# Designing a nanobody against a DUF1488 domain-containing protein

The target is a DUF1488 domain-containing protein from Roseateles.

Target sequence: MRLFKSVDFRHECRVSASATGLAKACVDFSASGALLVWIATVNRSEQVFELEGSTYRADDESEREAVIRAVSMAIDTAIAAA

Starting nanobody, numbered sequentially along the chain: QVQLVESGGGLVQAGGSLRLSCAASGFTFSGVYMHWYRQAPGKEREWVAAINWGDDITHYADSVKGRFTISRDNAKNTVYLQMNSLKPEDTAVYYCNVVQLKPGAGDQNYWGQGTQVTVSS

Modelled complex:
Amino acid sequence: MRLFKSVDFRHECRVSASATGLAKACVDFSASGALLVWIATVNRSEQVFELEGSTYRADDESEREAVIRAVSMAIDTAIAAA
Amino acid sequence: QVQLVESGGGLVQAGGSLRLSCAASGFTFSGVYMHWYRQAPGKEREWVAAINWGDDITHYADSVKGRFTISRDNAKNTVYLQMNSLKPEDTAVYYCNVVQLKPGAGDQNYWGQGTQVTVSS
Repeated sequence: MRLFKSVDFRHECRVSASATGLAKACVDFSASGALLVWIATVNRSEQVFELEGSTYRADDESEREAVIRAVSMAIDTAIAAA
Repeated sequence: QVQLVESGGGLVQAGGSLRLSCAASGFTFSGVYMHWYRQAPGKEREWVAAINWGDDITHYADSVKGRFTISRDNAKNTVYLQMNSLKPEDTAVYYCNVVQLKPGAGDQNYWGQGTQVTVSS
């Protein structure tokens, strides 16, 4: 059984002048050393979608900081692709 | 196919500067985040900096803030890392990275081959 940690946060999306707004992210993640593997459920403007990915945290980043950074960027990327 | 090619690494004295370049091809450069990571000998890879497609939003690891500047030239499909006030602990292979999201497949990480930076004391 794999143990997951969670982080919830709000992200102000700044994809373009026409694609702004607030997203709420609920993230489950696990860590193996510096590698963080995460799954995020994102709620934005009544839309709900899932993202998944990974990042390496910086030595001076907490796991929470690294997850927030990675998921925030993934949200912006996903909205730009839509 | 996505390709990332880093250049600009080398040997430099502490306090010196280097500018790294990452030439990108095989995807739409605008509309994504580009990253620099590094891996020092005997250590795990770590995140260093990121820039969005407009180059007006940048992010840095605390250990490099004020010393490193990430930038991009979308017309040349190139990302840069200006490294100033270099320290021996900055010695690492530096990697360029992009993440593309594909529907149904999750994120796709693409890495360059890396460029060696060695900072002597």

All structures and outcomes here come from comparing computer-predicted interfaces, not from measurements.

## Candidate 1

Problem: Would a nanobody with L101→I and D107→P be expected to outcompete the starting design, our first baseline?

Solution: No, it is predicted to lose badly. In the baseline's CDR3 loop, L101 rests against target T77 and A78, while D107 touches target G53 and hydrogen-bonds to the S54 backbone. The candidate has no reliable pose. Proline may distort the loop, but either substitution could be responsible.

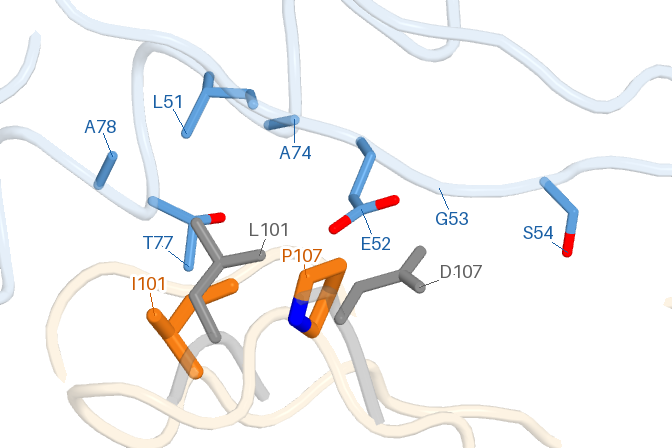
L101→I and D107→P overlaid on the baseline pose, with old side chains gray, new ones orange and target residues, including G53, S54, T77 and A78, blue. Only one of the repeated predictions is pictured each time, with dashes for its possible hydrogen bonds; some don't hold up in repeat predictions, and the text doesn't count them.

## Candidate 2

Problem: Do W53→M and D107→R improve predicted binding?

Solution: No, they make it worse. Binder W53, in CDR2, has no steady target contact to lose, whereas D107→R reverses the charge of a residue bonded to the target's S54 backbone. The candidate cannot be placed confidently, so the cause remains open.

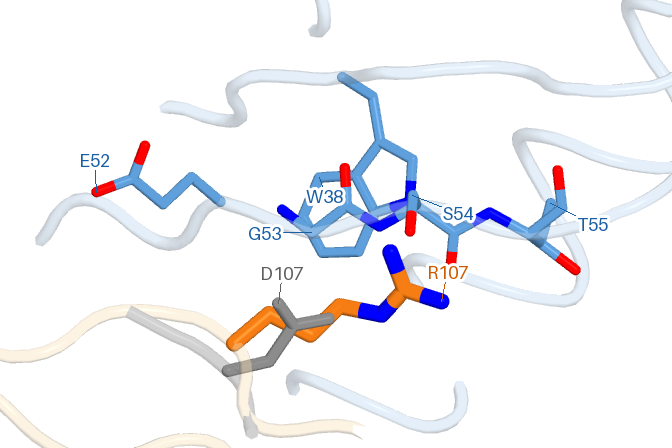
D107→R overlaid on the baseline pose, near target E52, G53 and S54.

## Candidate 3

Problem: Where does H35→F land relative to the baseline?

Solution: Far below it, by prediction. Binder H35, in CDR1, lies against M73 on a target helix. Phenylalanine might seem a natural partner for methionine, yet no dependable pose emerges. Histidine's smaller size or polar nitrogens may matter here.

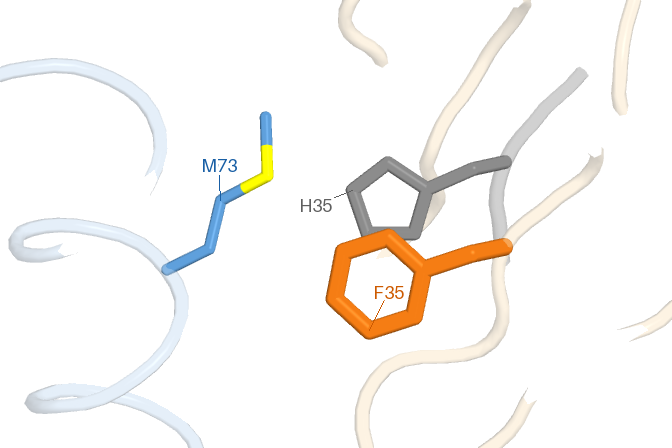
H35→F beside target M73.

## Candidate 4

Problem: Would D55→T and G106→R be expected to raise or lower binding?

Solution: Raise it, most likely, and both enter the baseline. In CDR2, threonine 55 meets target V15, where aspartate made no steady contact. In CDR3, glycine 106 only grazed target E52, while arginine forms a salt bridge with it. Both pairings make chemical sense, so the credit cannot be divided.

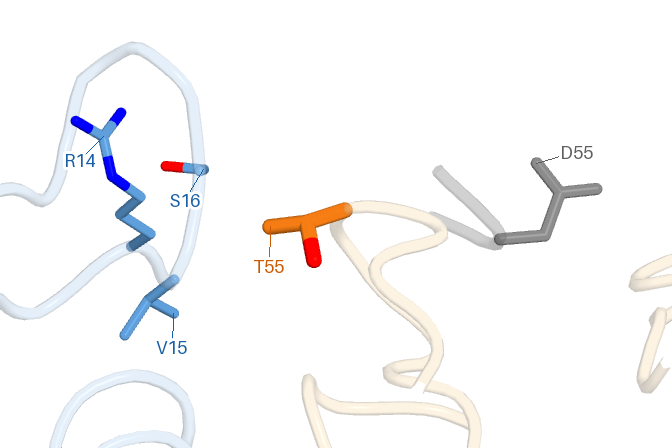
D55→T near target R14, V15 and S16, with the old binder overlaid on the new pose.

## Candidate 5

Problem: Are A50→L and I57→V a help, a hindrance, or neither?

Solution: A large predicted hindrance. In the baseline's CDR2, A50 sits against target M73 and I57 against target R14. The candidate finds no convincing pose. Leucine may crowd the methionine, although shortening binder residue 57 could also contribute.

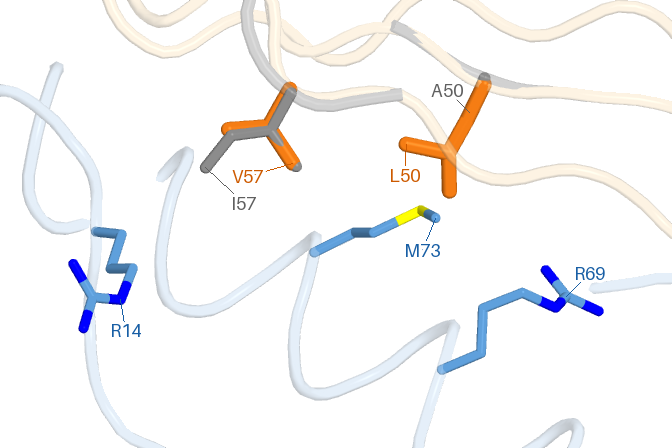
A50→L and I57→V overlaid on the baseline pose, with target R14, R69 and M73.

## Candidate 6

Problem: Would a candidate with G31→Y and T55→S outcompete the baseline?

Solution: No, it is expected to lose. Binder G31 brushes target D76, T77 and A80, and the much larger tyrosine merely brushes the last two. Serine at binder position 55 lacks threonine's methyl group and loses the contact with target V15. The pair seems to give up packing for little return.

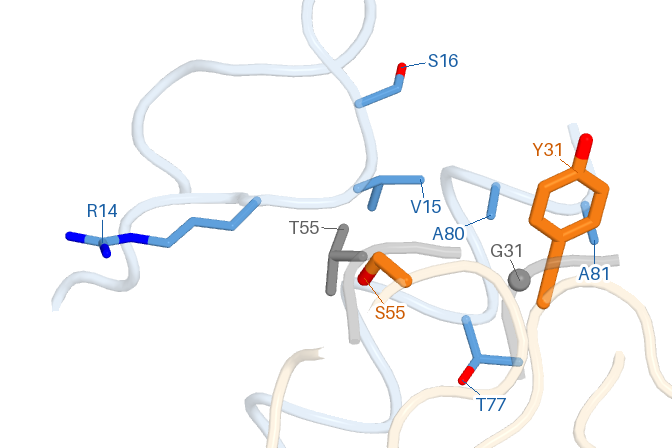
G31→Y and T55→S with target V15, T77 and A80.

## Candidate 7

Problem: Does A105→G make the binder stick better?

Solution: Yes, predicted binding improves, and G105 joins the baseline. Alanine hardly reached target E52, whereas glycine forms a backbone-to-backbone hydrogen bond with it. Its neighbours gain too: binder R106 now lies against E52, and D107 bonds to the E52 backbone and contacts target G53. Removing the methyl group may let CDR3 settle along this target strand.

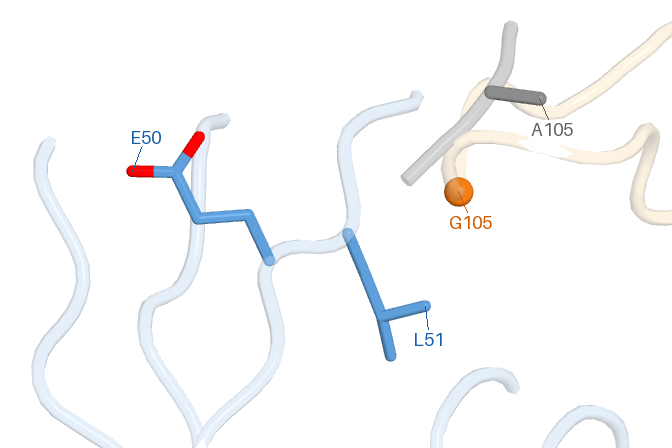
A105→G beside target E50 and L51.

## Candidate 8

Problem: Where does a candidate with I57→T and V99→D land against the baseline?

Solution: Far below it in the prediction. Binder I57 only skims target R14, V99 has no steady target contact, and the candidate has no trustworthy pose, so contacts explain little. One possibility is that a charge at position 99 unsettles CDR3.

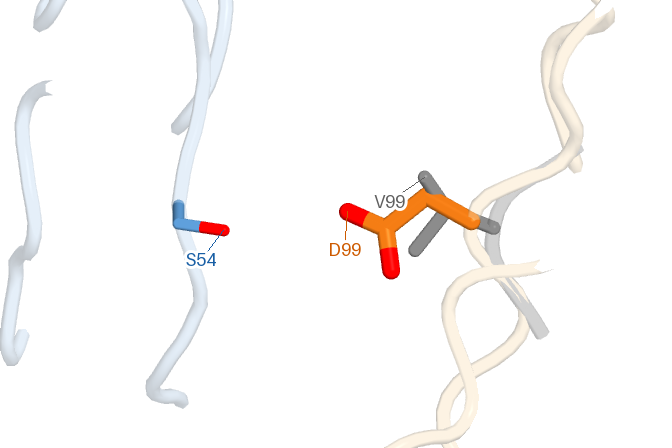
V99→D overlaid on the baseline pose, near target S54.

## Candidate 9

Problem: Would R106→L and D107→F be expected to raise or lower binding?

Solution: Raise it greatly, by prediction, and both are carried forward. Leucine gives up the salt bridge to target E52 but still lies against that residue. Phenylalanine keeps the backbone bond to E52 and trades aspartate's contacts with target G53 and S54 for packing against L51, A74 and T77. Elsewhere, binder N109 gains a hydrogen bond to target S54, and binder D62 stops packing against target D60. Covering a largely nonpolar patch between strand and helix plausibly outweighs the losses, though neither substitution is tested alone.

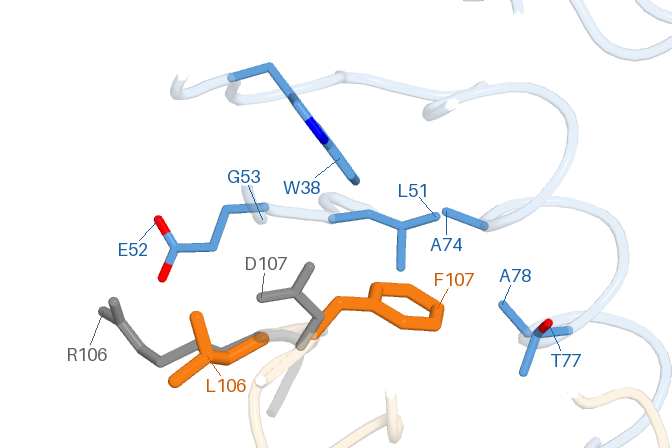
R106→L and D107→F with target L51, E52, A74 and T77.

## Candidate 10

Problem: What is the verdict on Y33→F with G105→S: help, hindrance, or neither?

Solution: A severe hindrance to modelled binding. Binder Y33, in CDR1, contacts target M73 and D76 and hydrogen-bonds to D76, while G105 bonds to the target's E52 backbone. Phenylalanine lacks tyrosine's hydroxyl, and serine adds a side chain beside the strand. No reliable pose results, and this pair alone cannot separate their effects.

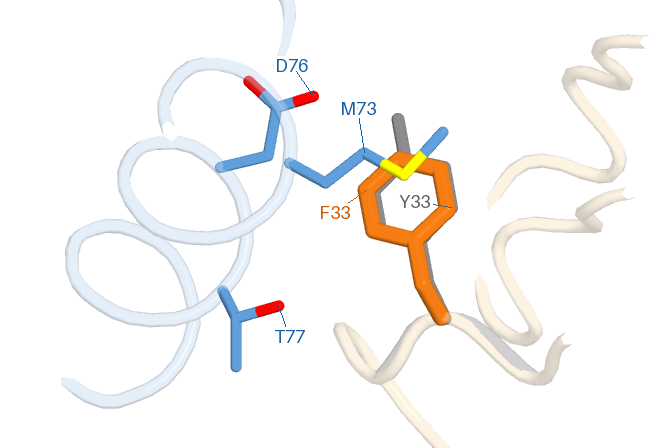
Y33→F overlaid on the baseline pose, with target M73, D76 and T77.

## Candidate 11

Problem: Would Y33→W with G105→H outcompete the baseline?

Solution: No, it is predicted to lose heavily. Tryptophan stays against target M73 and bonds to its backbone, but loses tyrosine's contacts with D76. Histidine retains the backbone bond to target E52, adds packing against E50 and L51, and bonds to the E50 backbone. New contacts need not mean a better design, and losing D76 may cost more than they supply.

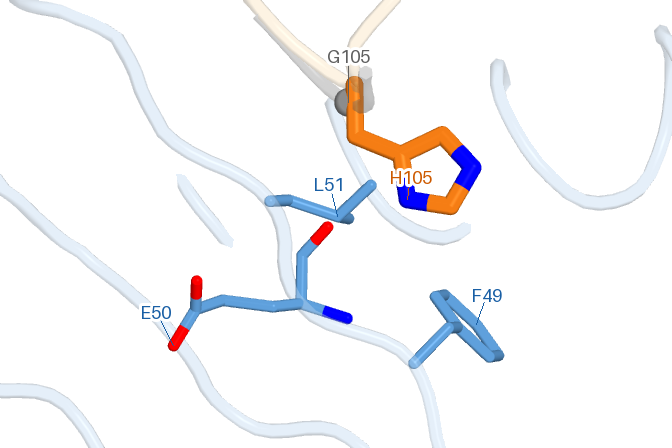
G105→H beside target F49, E50 and L51.

## Candidate 12

Problem: Does G105→L strengthen the binder's hold?

Solution: No, predicted binding worsens. Leucine preserves the backbone bond to target E52 and adds packing against E50 and L51, so the contacts do not explain the decline. With alanine also behind glycine, the loop may benefit from glycine's backbone freedom.

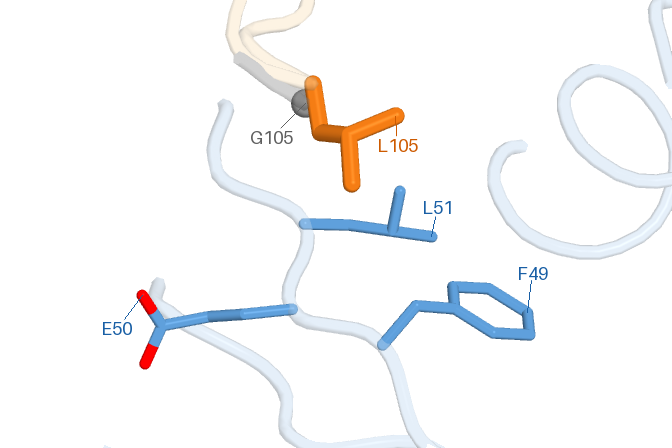
G105→L beside target F49, E50 and L51.

## Candidate 13

Problem: Where does Y33→F alone land relative to the baseline?

Solution: Far below it, as computed. Only the hydroxyl of binder Y33 is removed, yet the complex can no longer be modelled confidently. This suggests that the hydrogen bond to target D76 is important, and that a ring to meet M73 is insufficient. The substitution could by itself account for candidate 10.

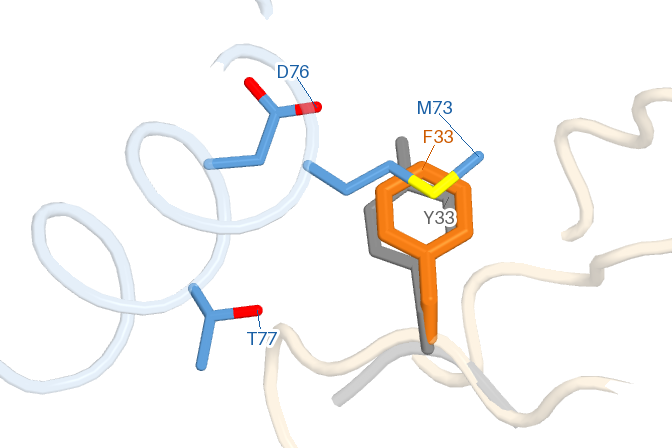
Y33→F overlaid on the baseline pose, near target M73, D76 and T77.

## Candidate 14

Problem: Would Y33→I be expected to raise or lower binding?

Solution: Most likely lower it sharply. Isoleucine keeps none of tyrosine's steady contacts with target M73 and D76, and the pose shifts. Binder G31 loses its backbone hydrogen bond to target T77, and binder H35 leaves M73. Tyrosine appears to anchor CDR1 on the helix.

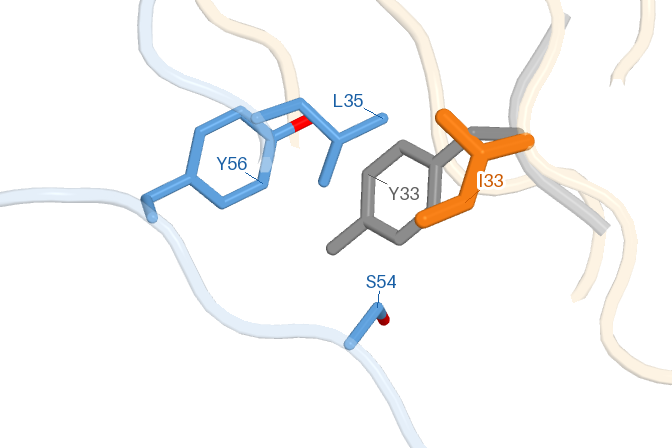
Y33→I with target L35, S54 and Y56, the old binder overlaid on the new pose.

## Candidate 15

Problem: Is N109→T a help, a hindrance, or neither?

Solution: A major hindrance, by prediction. Binder N109, in CDR3, hydrogen-bonds to both the backbone and the side chain of target S54, while threonine makes no steady contact. Although also polar, it probably lacks the reach and bonding geometry of asparagine's amide.

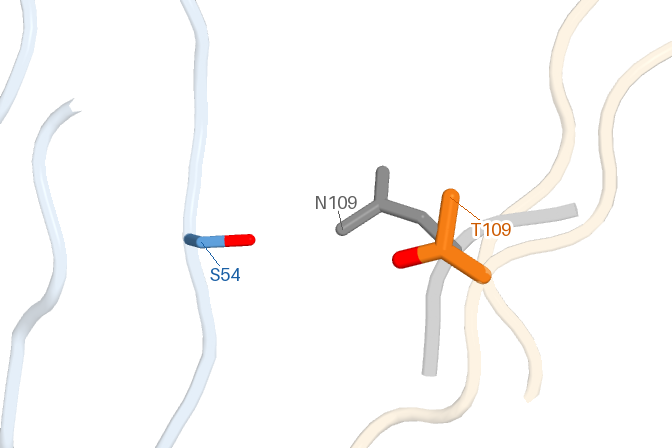
N109→T beside target S54.

## Candidate 16

Problem: Would L106→Y with F107→V outcompete the baseline?

Solution: No, it is expected to fall behind. Tyrosine lies against target E52, as leucine does. Valine keeps the backbone bond to E52 but loses the packing against target L51, A74 and T77. Binder S63 gains a hydrogen bond to target D60, without rescuing the candidate. Valine's short reach is the likelier cause, though it is not isolated.

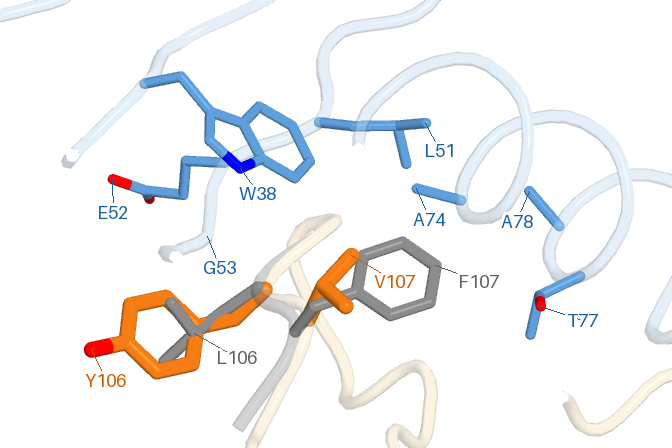
L106→Y and F107→V with target L51, E52, A74 and T77.

## Candidate 17

Problem: Do Y33→N and H35→T make the binder stick better?

Solution: No, predicted binding is much worse. Both original rings lie against target M73, and binder Y33 also bonds to target D76. The smaller polar replacements yield no dependable pose, perhaps because they can neither cover the methionine nor reach the aspartate.

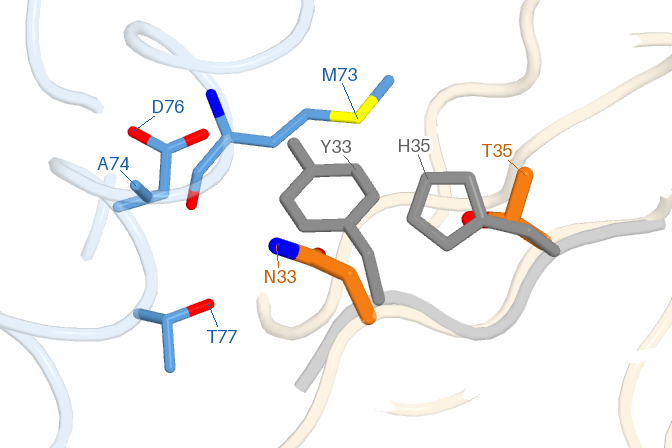
Y33→N and H35→T overlaid on the baseline pose, with target M73 and D76.

## Candidate 18

Problem: Where does H59→Y with N109→R land against the baseline?

Solution: Its predicted place is far below. Binder H59, in CDR2, contacts target M73, and N109 bonds to target S54. Both replacements are larger and may fit poorly, but without a reliable pose or a separate test, neither can be singled out.

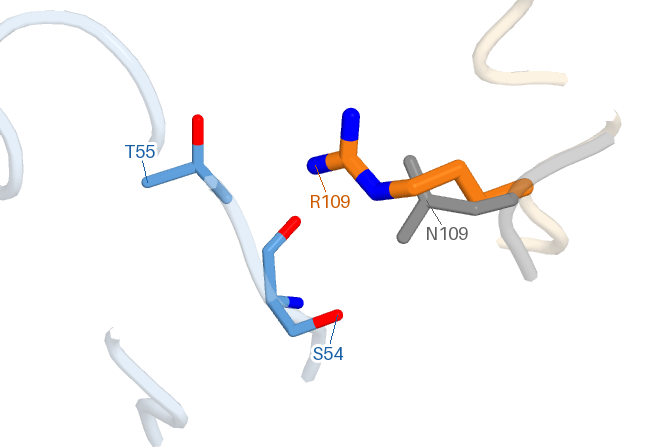
N109→R overlaid on the baseline pose, near target S54 and T55.

## Candidate 19

Problem: Would G104→F and F107→Y be expected to raise or lower binding?

Solution: Lower it greatly, by prediction. Binder residue 104 only grazes target E50 either way. Tyrosine 107 retains phenylalanine's contacts and adds hydrogen bonds to the backbone of target A74 and A78, so the contacts offer no clear explanation. Burying a hydroxyl may be costly, or the loop may need glycine at 104.

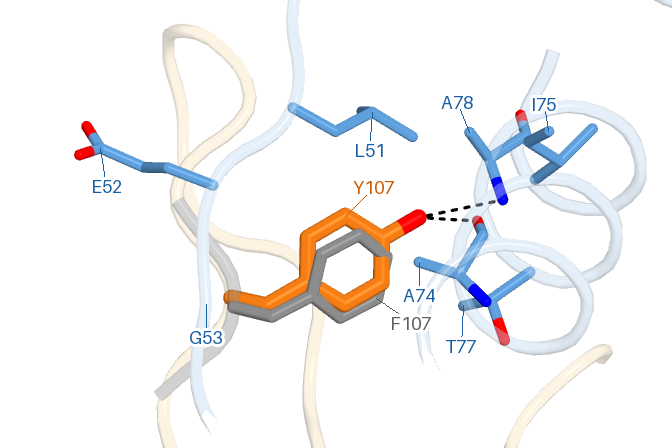
F107→Y with target L51, A74, T77 and A78.

## The best design

Candidate 9 is the best overall, with predicted binding far better than the starting design's. Relative to the start, it carries D55→T, A105→G, G106→L and D107→F.

Final sequence: QVQLVESGGGLVQAGGSLRLSCAASGFTFSGVYMHWYRQAPGKEREWVAAINWGTDITHYADSVKGRFTISRDNAKNTVYLQMNSLKPEDTAVYYCNVVQLKPGGLFQNYWGQGTQVTVSS

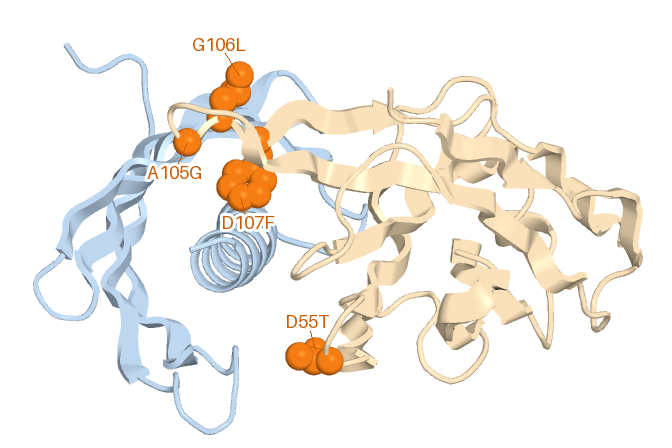
The final complex, with the target pale blue, the binder pale orange and side chains that differ from the start as orange spheres.

## What this target wants

At the target helix, the predictions favor tyrosine at binder position 33, with a ring for target M73 and a hydroxyl for D76. They also favor keeping binder H35, A50 and H59 around M73, although the last two are changed only alongside other substitutions.

Along the target strand, they favor a flexible glycine at binder 105, backbone bonds from 105 and 107 to target E52, and asparagine at 109 for target S54. The best pairing at 106 and 107 is leucine against E52 and phenylalanine reaching target L51, A74 and T77.

The binder's framework supplies further contacts, all untested: Y37, R45 and W111 meet target Y56, W47 meets target E61 and R69, and K43 forms a salt bridge with target D59.

The predictions argue against replacing binder Y33 or N109, putting phenylalanine at 35, or adding bulk at 105, even when that bulk makes new contacts.